Engineer: The binder covers a surface of the ethanolamine utilization protein EutQ where the C-terminal helix and tail lie beside strands and a loop dotted with glutamates.

The target sequence is: MTTEKTLPRVMRFGDLAFQPREEKPEMAQLAEIVGEQDGTPLSAGYARLSNARIEWTVLYDEVVTVMEGSIKIHTPQGVLQAGPLDCIWLPAGTPLIYEAESALIHYCLHPSNWASARTAA

The starting antibody Fv is: VH: EVQLVQSGAEVKKPGASVKVSCKASGYTFTLHNMHWVRQAPGQGLEWIGGINPVKGITKYRRKFQGRVTMTADTSTSTVYMELSSLRSEDTAVYYCTRVFIDAGSVAFKYWGQGTLVTVSS VL: DVQVTQSPSSLSASVGDRVTITCRSSQSLDDIDYINGLSWYLHKPGKAPQLLIYGASNRASGVPDRFSGSGSGTDFTLTISSLQPEDFATYYCLQLNDSDGTFGQGTKVEIK

A model of the two together, with the target as the first chain:
């Protein structure tokens, strides 16, 4: 049984509950606004980065928009640097390092089930 | 804080079934797969299988196929593992453990306290 | 299914020793679908396993820096640079992918 889609709604930024990242919780806090639990293949949310240097490999296709501050994303092809209103395209399989002194980013990615669809299930 | 709390110890006769529960808290239950691992006395750790809690999709190690059933109840944030046709060699401590993904890697970071299942005639 | 062989099965060591444990898989564990599933665990009687290393070389939060992991393909190593009293335990490697999970047989590290 698939999860039915939730209804259209406004997600007010001031009402979002940011949660620390499981690894390096002092460096990043995240607030998802929509995802797998909403019956959609889309996931979107915010991340707040503070004195961050975070290794990751994107397991999804992602667009990152910088809302506040600036970010450097180290990739095998070089460093991507972005400030407010800039967007960064990150295709699935890109190994990277997020580096930021202070940034608020908005992310949108597909598929929303990237974690749950992998690793023995 | 992620917590996995398992049901209490069980004593069963050969041929019976046992159902162990694992109640999760401190994270969004529907976003992460749950696995079961056991350790028989004097033996190493043995992976049993895993479940996607939203879709109910399961994967089991071949030796348990046909004897194990994993289910999830999203309303109580609880995963269950039922093992049927018990034999004395099924005596073990059974652990639930949650999938963790970071830096392009997967592992078991969070573990329940373990449930001793004793099968004796 | 992927098989994982750990060696040695046991070893005796003193506090301060450098300890090396190896793990070999029957198939290459190089990133398939962008996921590295090789991890290392510490296990003591009466306690749940504790994650030490994930993705072959990444130290989990709260794990002391004397623990390190290395390797790729089929050959992986856990190193404890200076063994401490709390490190006497059984250590396991795990290969986890989208199809299954396989633990090594374990390595018991005992006080000499």

Analyst: Numbering runs sequentially along each chain, and binder residues are marked heavy or light. Every structure and every change in binding here comes from a computed prediction, not a measurement.

Engineer: Would heavy K55→Y help or hurt the interaction with the target?

Analyst: It is predicted to hurt badly. The lysine, in CDR-H2, only grazes target N113, yet with tyrosine the model cannot place the binder reliably. So faint a contact does not explain the drop, though the rigid ring may be hard to accommodate.

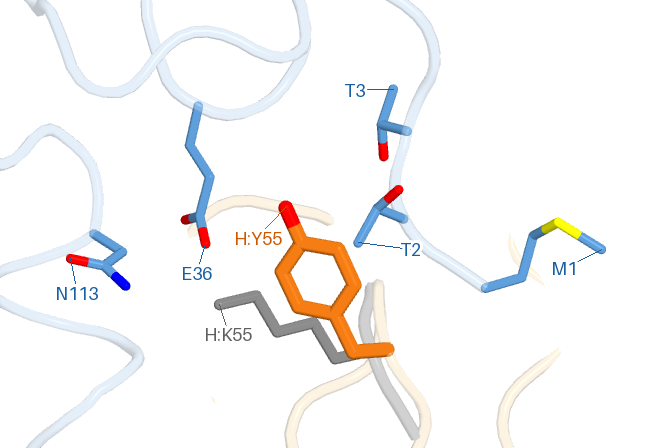
Heavy K55→Y is laid onto the earlier pose near target M1, T3, E36 and N113, with the old side chain gray, the new one orange and target residues blue. These views use one predicted model apiece and draw its polar contacts as dashes; only those that persist from model to model count as bonds in the text.

Engineer: Does heavy D102→R bring about stronger binding than the running best, still the starting design?

Analyst: No, predicted binding weakens sharply. This CDR-H3 aspartate forms a salt bridge with target R21 and rests against target E23 and W56. The arginine candidate has no dependable pose, plausibly because reversing the charge turns attraction to R21 into repulsion.

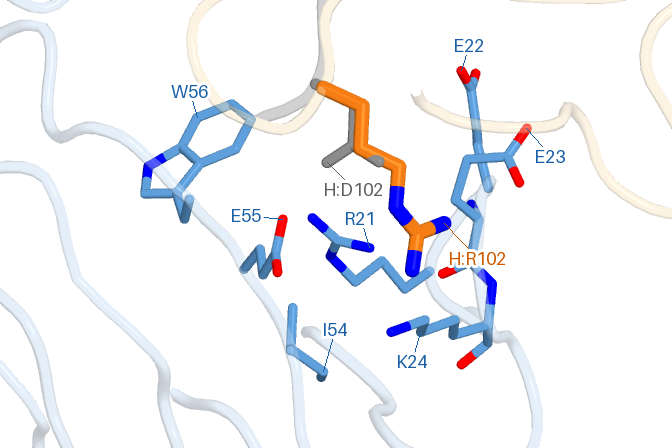
Heavy D102→R is laid onto the earlier pose beside target R21, E23 and W56.

Engineer: What does heavy F100→Y do to affinity?

Analyst: It lowers the predicted affinity greatly. The CDR-H3 phenylalanine lies against target E23, and with tyrosine the binding arrangement becomes uncertain. Only a hydroxyl is added, which suggests that the site lacks either room or a suitable partner for it.

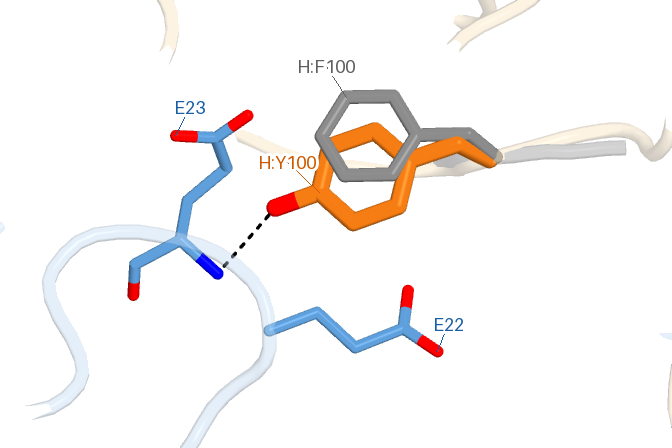
Heavy F100→Y is shown with target E22 and E23.

Engineer: Does heavy V54→L favour binding or disfavour it?

Analyst: The prediction favours it. Valine at this CDR-H2 position just brushes target M1 and T3, whereas leucine settles against target E36. Its extra carbon probably lets it reach the nonpolar stem of the glutamate. This candidate becomes the running best.

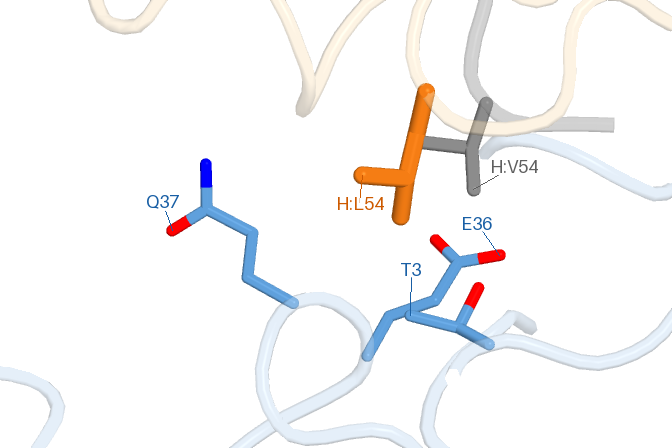
Heavy V54→L is shown with target T3, E36 and Q37.

Engineer: Is binding diminished in the light N58→Y candidate?

Analyst: No, it is predicted to be enhanced. The CDR-L2 asparagine has no consistent contact with the target, while tyrosine both leans on target E55 and hydrogen bonds to it. The long ring appears to span a gap and deliver a donor to the acid. The substitution is carried forward.

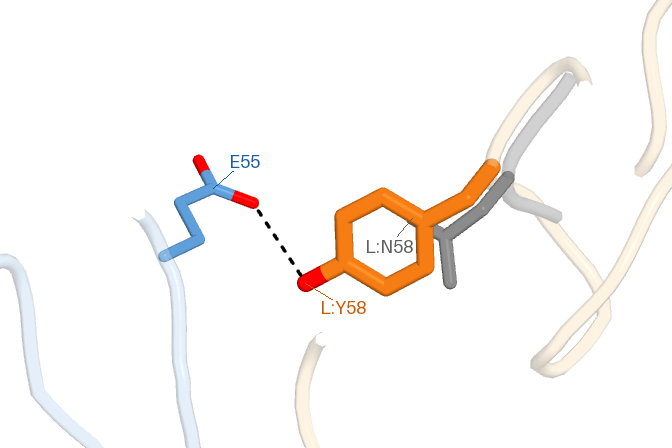
Light N58→Y is shown with target E55.

Engineer: Would heavy N33→I help or hurt?

Analyst: It hurts severely in the model. This CDR-H1 asparagine sits against target S116 and hydrogen bonds to its backbone. With isoleucine, no trustworthy pose emerges. A branched hydrocarbon cannot make that bond and may leave a polar backbone group covered without a partner. Asparagine stays.

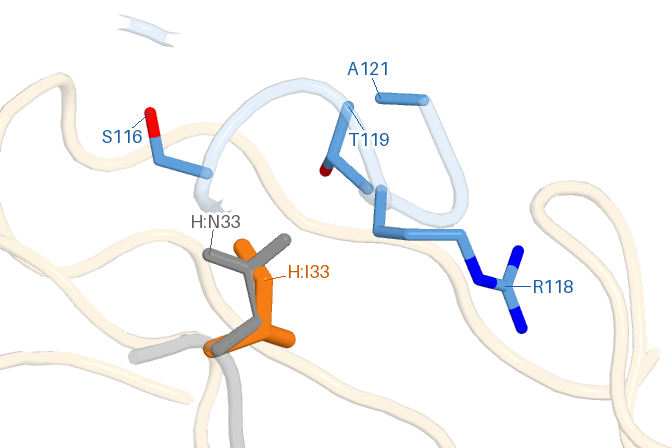
Heavy N33→I is shown with target S116, R118, T119 and A121.

Engineer: Does heavy V106→I give stronger binding than the running best?

Analyst: No, computed binding is about the same. Either side chain at this CDR-H3 position rests on target T119. Both are branched and nonpolar, and the added carbon seems to find nothing new, so valine remains.

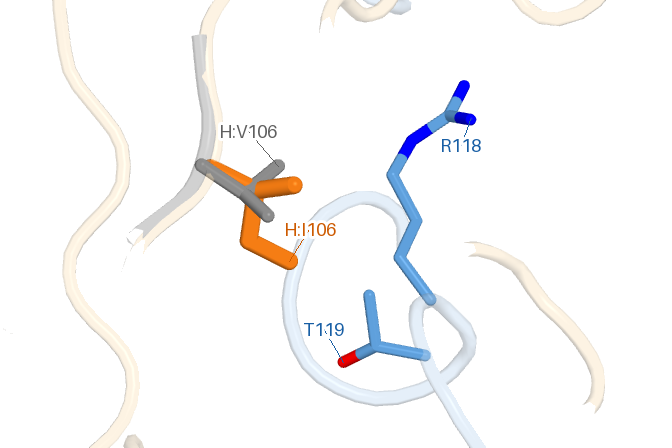
Heavy V106→I is shown with target R118 and T119.

Engineer: What does light D33→F do to affinity?

Analyst: It lowers the expected affinity. The backbone of this CDR-L1 aspartate hydrogen bonds to target R118, while phenylalanine lies against target G93 instead. Neighbouring light Y34 loses its packing with target A92 and G93, although light I35 gains contact with R118. The new ring seems to displace a useful neighbour, and it is not kept.

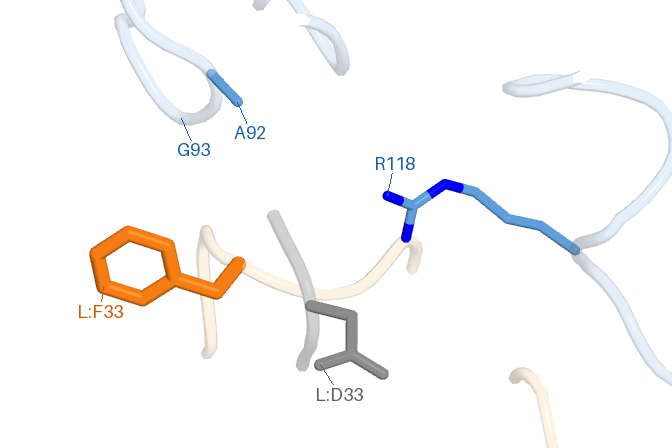
Light D33→F is shown with target A92, G93 and R118.

Engineer: Does heavy V99→I favour binding or disfavour it?

Analyst: Neither, it seems from the prediction. The CDR-H3 valine packs against target T119, which isoleucine only skims despite being larger. Elsewhere, light D33 gains a salt bridge with target R118. The loss and gain may offset each other, and valine is retained.

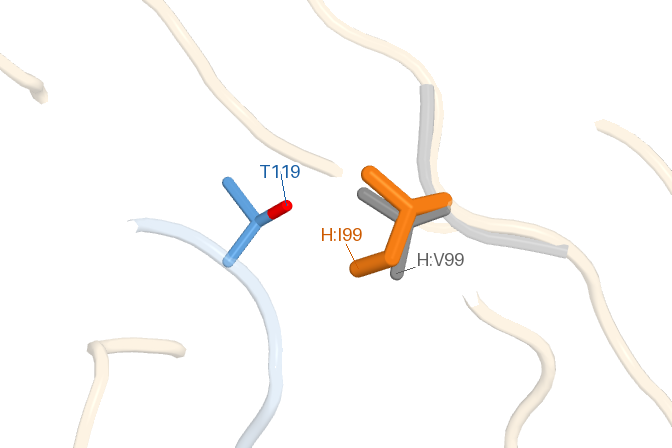
Heavy V99→I is shown with target T119.

Engineer: Is binding diminished with heavy I101→V?

Analyst: Yes, modelled binding is diminished. This CDR-H3 isoleucine nestles against target W56, W114 and A115, and valine keeps only W114. Heavy H35 also loses its hydrogen bond to the backbone of target T119. Added packing of heavy D102 on target W56 and light I35 on target R118 does not make up the difference. The hydrophobic patch apparently needs the reach of isoleucine, which stays.

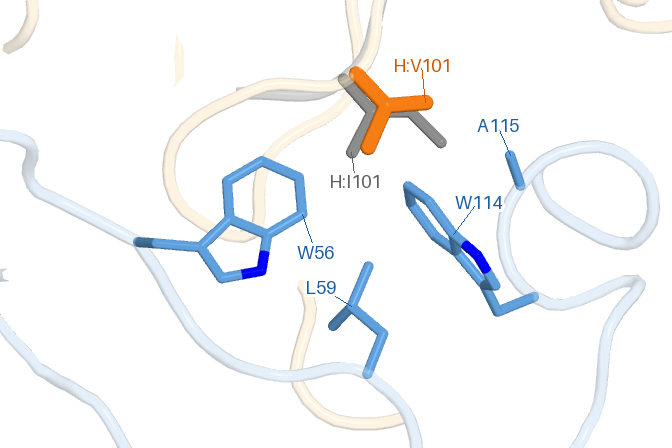
Heavy I101→V is shown with target W56, L59, W114 and A115.

Engineer: Would light D98→T help or hurt the interaction?

Analyst: It is predicted to help. The CDR-L3 aspartate lies against target R118, hydrogen bonds to the backbone of target T119 and pairs backbone to backbone with target A120. Threonine keeps only the R118 packing, but the heavy chain gains. Heavy N33 now hydrogen bonds to T119, heavy H35 switches from that residue's backbone to its side chain, and heavy I57 meets target A121. Removing the aspartate may let the tail settle better against the heavy chain. Threonine joins the running best.

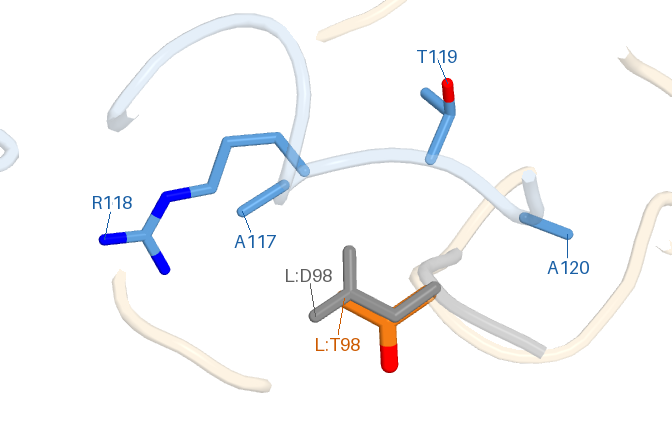
Light D98→T is shown with target A117, R118, T119 and A120.

Engineer: Does heavy K55→N bring about stronger binding?

Analyst: No, predicted binding roughly matches the running best. In that design the lysine forms a salt bridge with target E36, whereas asparagine merely brushes target M1. The bridge seems to be worth little, as is common for charge pairs exposed to water. Lysine remains.

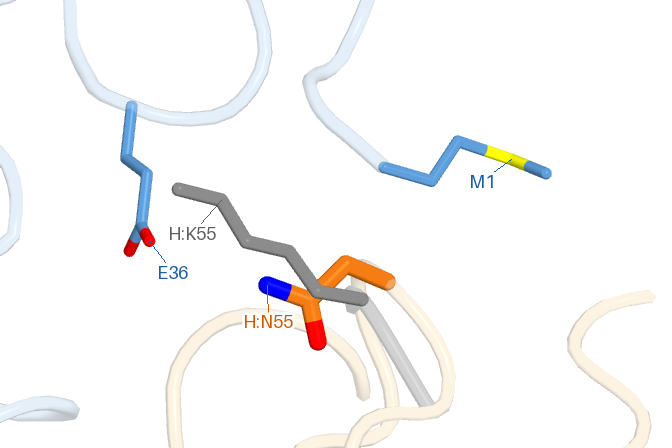
Heavy K55→N is shown with target M1 and E36.

Engineer: What does heavy K55→R do to affinity?

Analyst: Nothing meaningful; computed affinity holds steady. Arginine keeps the charge but trades the salt bridge for glancing contact with target M1, T3 and E36, and heavy D102 loses its packing on target E23. Lysine stays, though the position appears to accept other polar side chains far more readily than the tyrosine ring tried in the starting design.

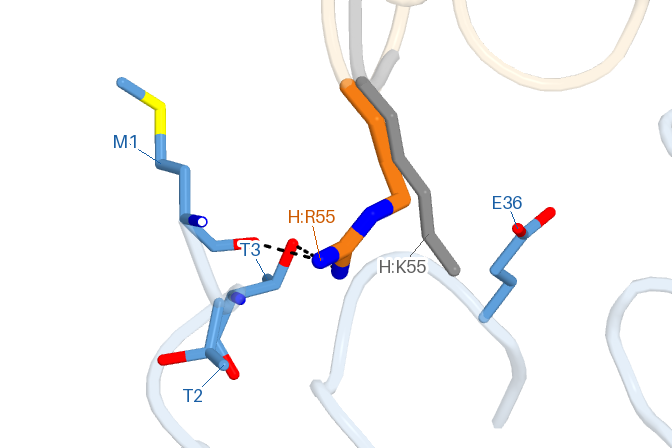
Heavy K55→R is shown with target M1, T2, T3 and E36.

Engineer: Does light Y58→R favour binding or disfavour it?

Analyst: Neither, according to the model. The tyrosine's hydrogen bond to target E55 gives way to a salt bridge with the same residue. What seems to matter is a donor long enough to reach that glutamate, whether charged or not. Tyrosine is kept.

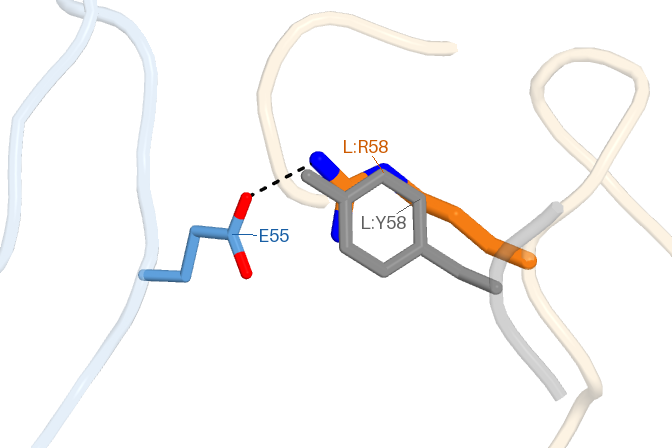
Light Y58→R is shown with target E55.

Engineer: Is binding diminished in the heavy L31→K candidate?

Analyst: No, it is expected to be enhanced. The CDR-H1 leucine hardly reaches target Q37 and A115. Lysine forms a salt bridge with target E32 and a hydrogen bond to Q37, while heavy K55 gains packing on target E36. A flexible chain ending in an amine probably suits this acidic, polar spot better than a hydrocarbon does. It is carried forward.

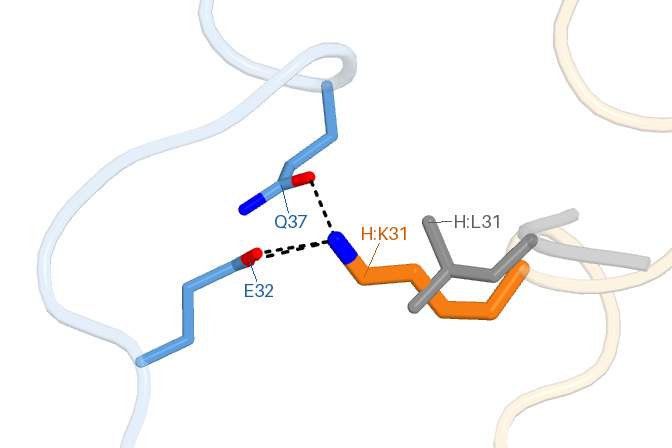
Heavy L31→K is shown with target E32 and Q37.

Engineer: Would light T98→Q help or hurt?

Analyst: Neither, really, in the prediction. Glutamine rests on target R118 as threonine does and adds a hydrogen bond between their backbones, to no clear benefit. Since these differently shaped neutral residues fare alike, the earlier gain may come from shedding the aspartate's charge. Threonine stays.

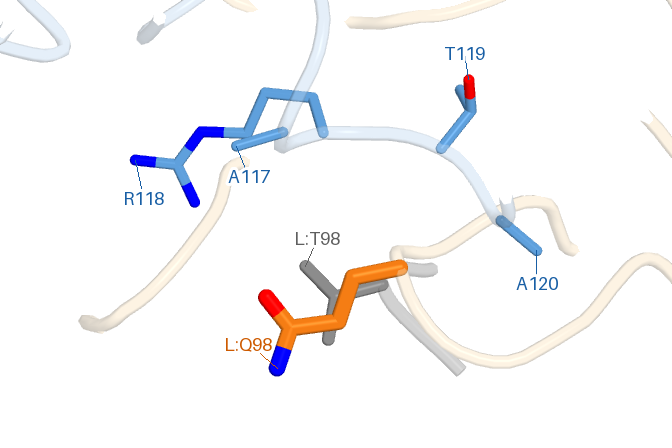
Light T98→Q is shown with target A117, R118, T119 and A120.

Engineer: Which candidate is best overall?

Analyst: The one combining heavy L31→K and V54→L with light N58→Y and D98→T. It is predicted to bind far better than the starting design, and its interface is modelled with confidence.

Its sequence is: VH: EVQLVQSGAEVKKPGASVKVSCKASGYTFTKHNMHWVRQAPGQGLEWIGGINPLKGITKYRRKFQGRVTMTADTSTSTVYMELSSLRSEDTAVYYCTRVFIDAGSVAFKYWGQGTLVTVSS VL: DVQVTQSPSSLSASVGDRVTITCRSSQSLDDIDYINGLSWYLHKPGKAPQLLIYGASYRASGVPDRFSGSGSGTDFTLTISSLQPEDFATYYCLQLNTSDGTFGQGTKVEIK

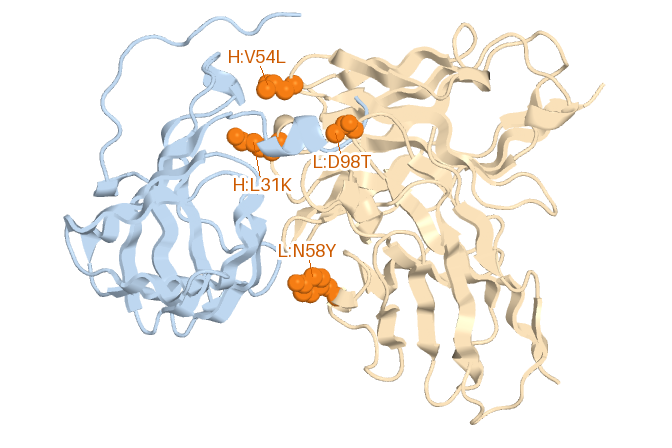
The whole final complex is shown with the target pale blue, the binder pale orange and the side chains that differ from the start as orange spheres.

Engineer: What does this target want from a binder?

Analyst: The predictions favour a closely fitted CDR-H3, with isoleucine at heavy 101 against target W56, W114 and A115, aspartate at heavy 102 facing target R21, and phenylalanine at heavy 100 on target E23. Heavy R98 and K109 pair with target E22 and E23 respectively, though no substitution tests them. Along the target's C-terminal helix and tail, the preference is for hydrogen bonding from heavy N33, accompanied by heavy H35, and a neutral polar residue at light 98.

Around that core, predicted gains come from side chains that turn faint or absent contacts into firm ones: lysine at heavy 31 for target E32 and Q37, leucine at heavy 54 for target E36, and tyrosine or arginine at light 58 for target E55. Enlarging the valines at heavy 99 and 106 to isoleucine offers nothing, and the salt bridge at heavy 55 appears dispensable. The predictions disfavour reversing the charge at heavy 102, shortening heavy 101, putting isoleucine at heavy 33, and introducing tyrosine at heavy 55 or 100 or phenylalanine at light 33.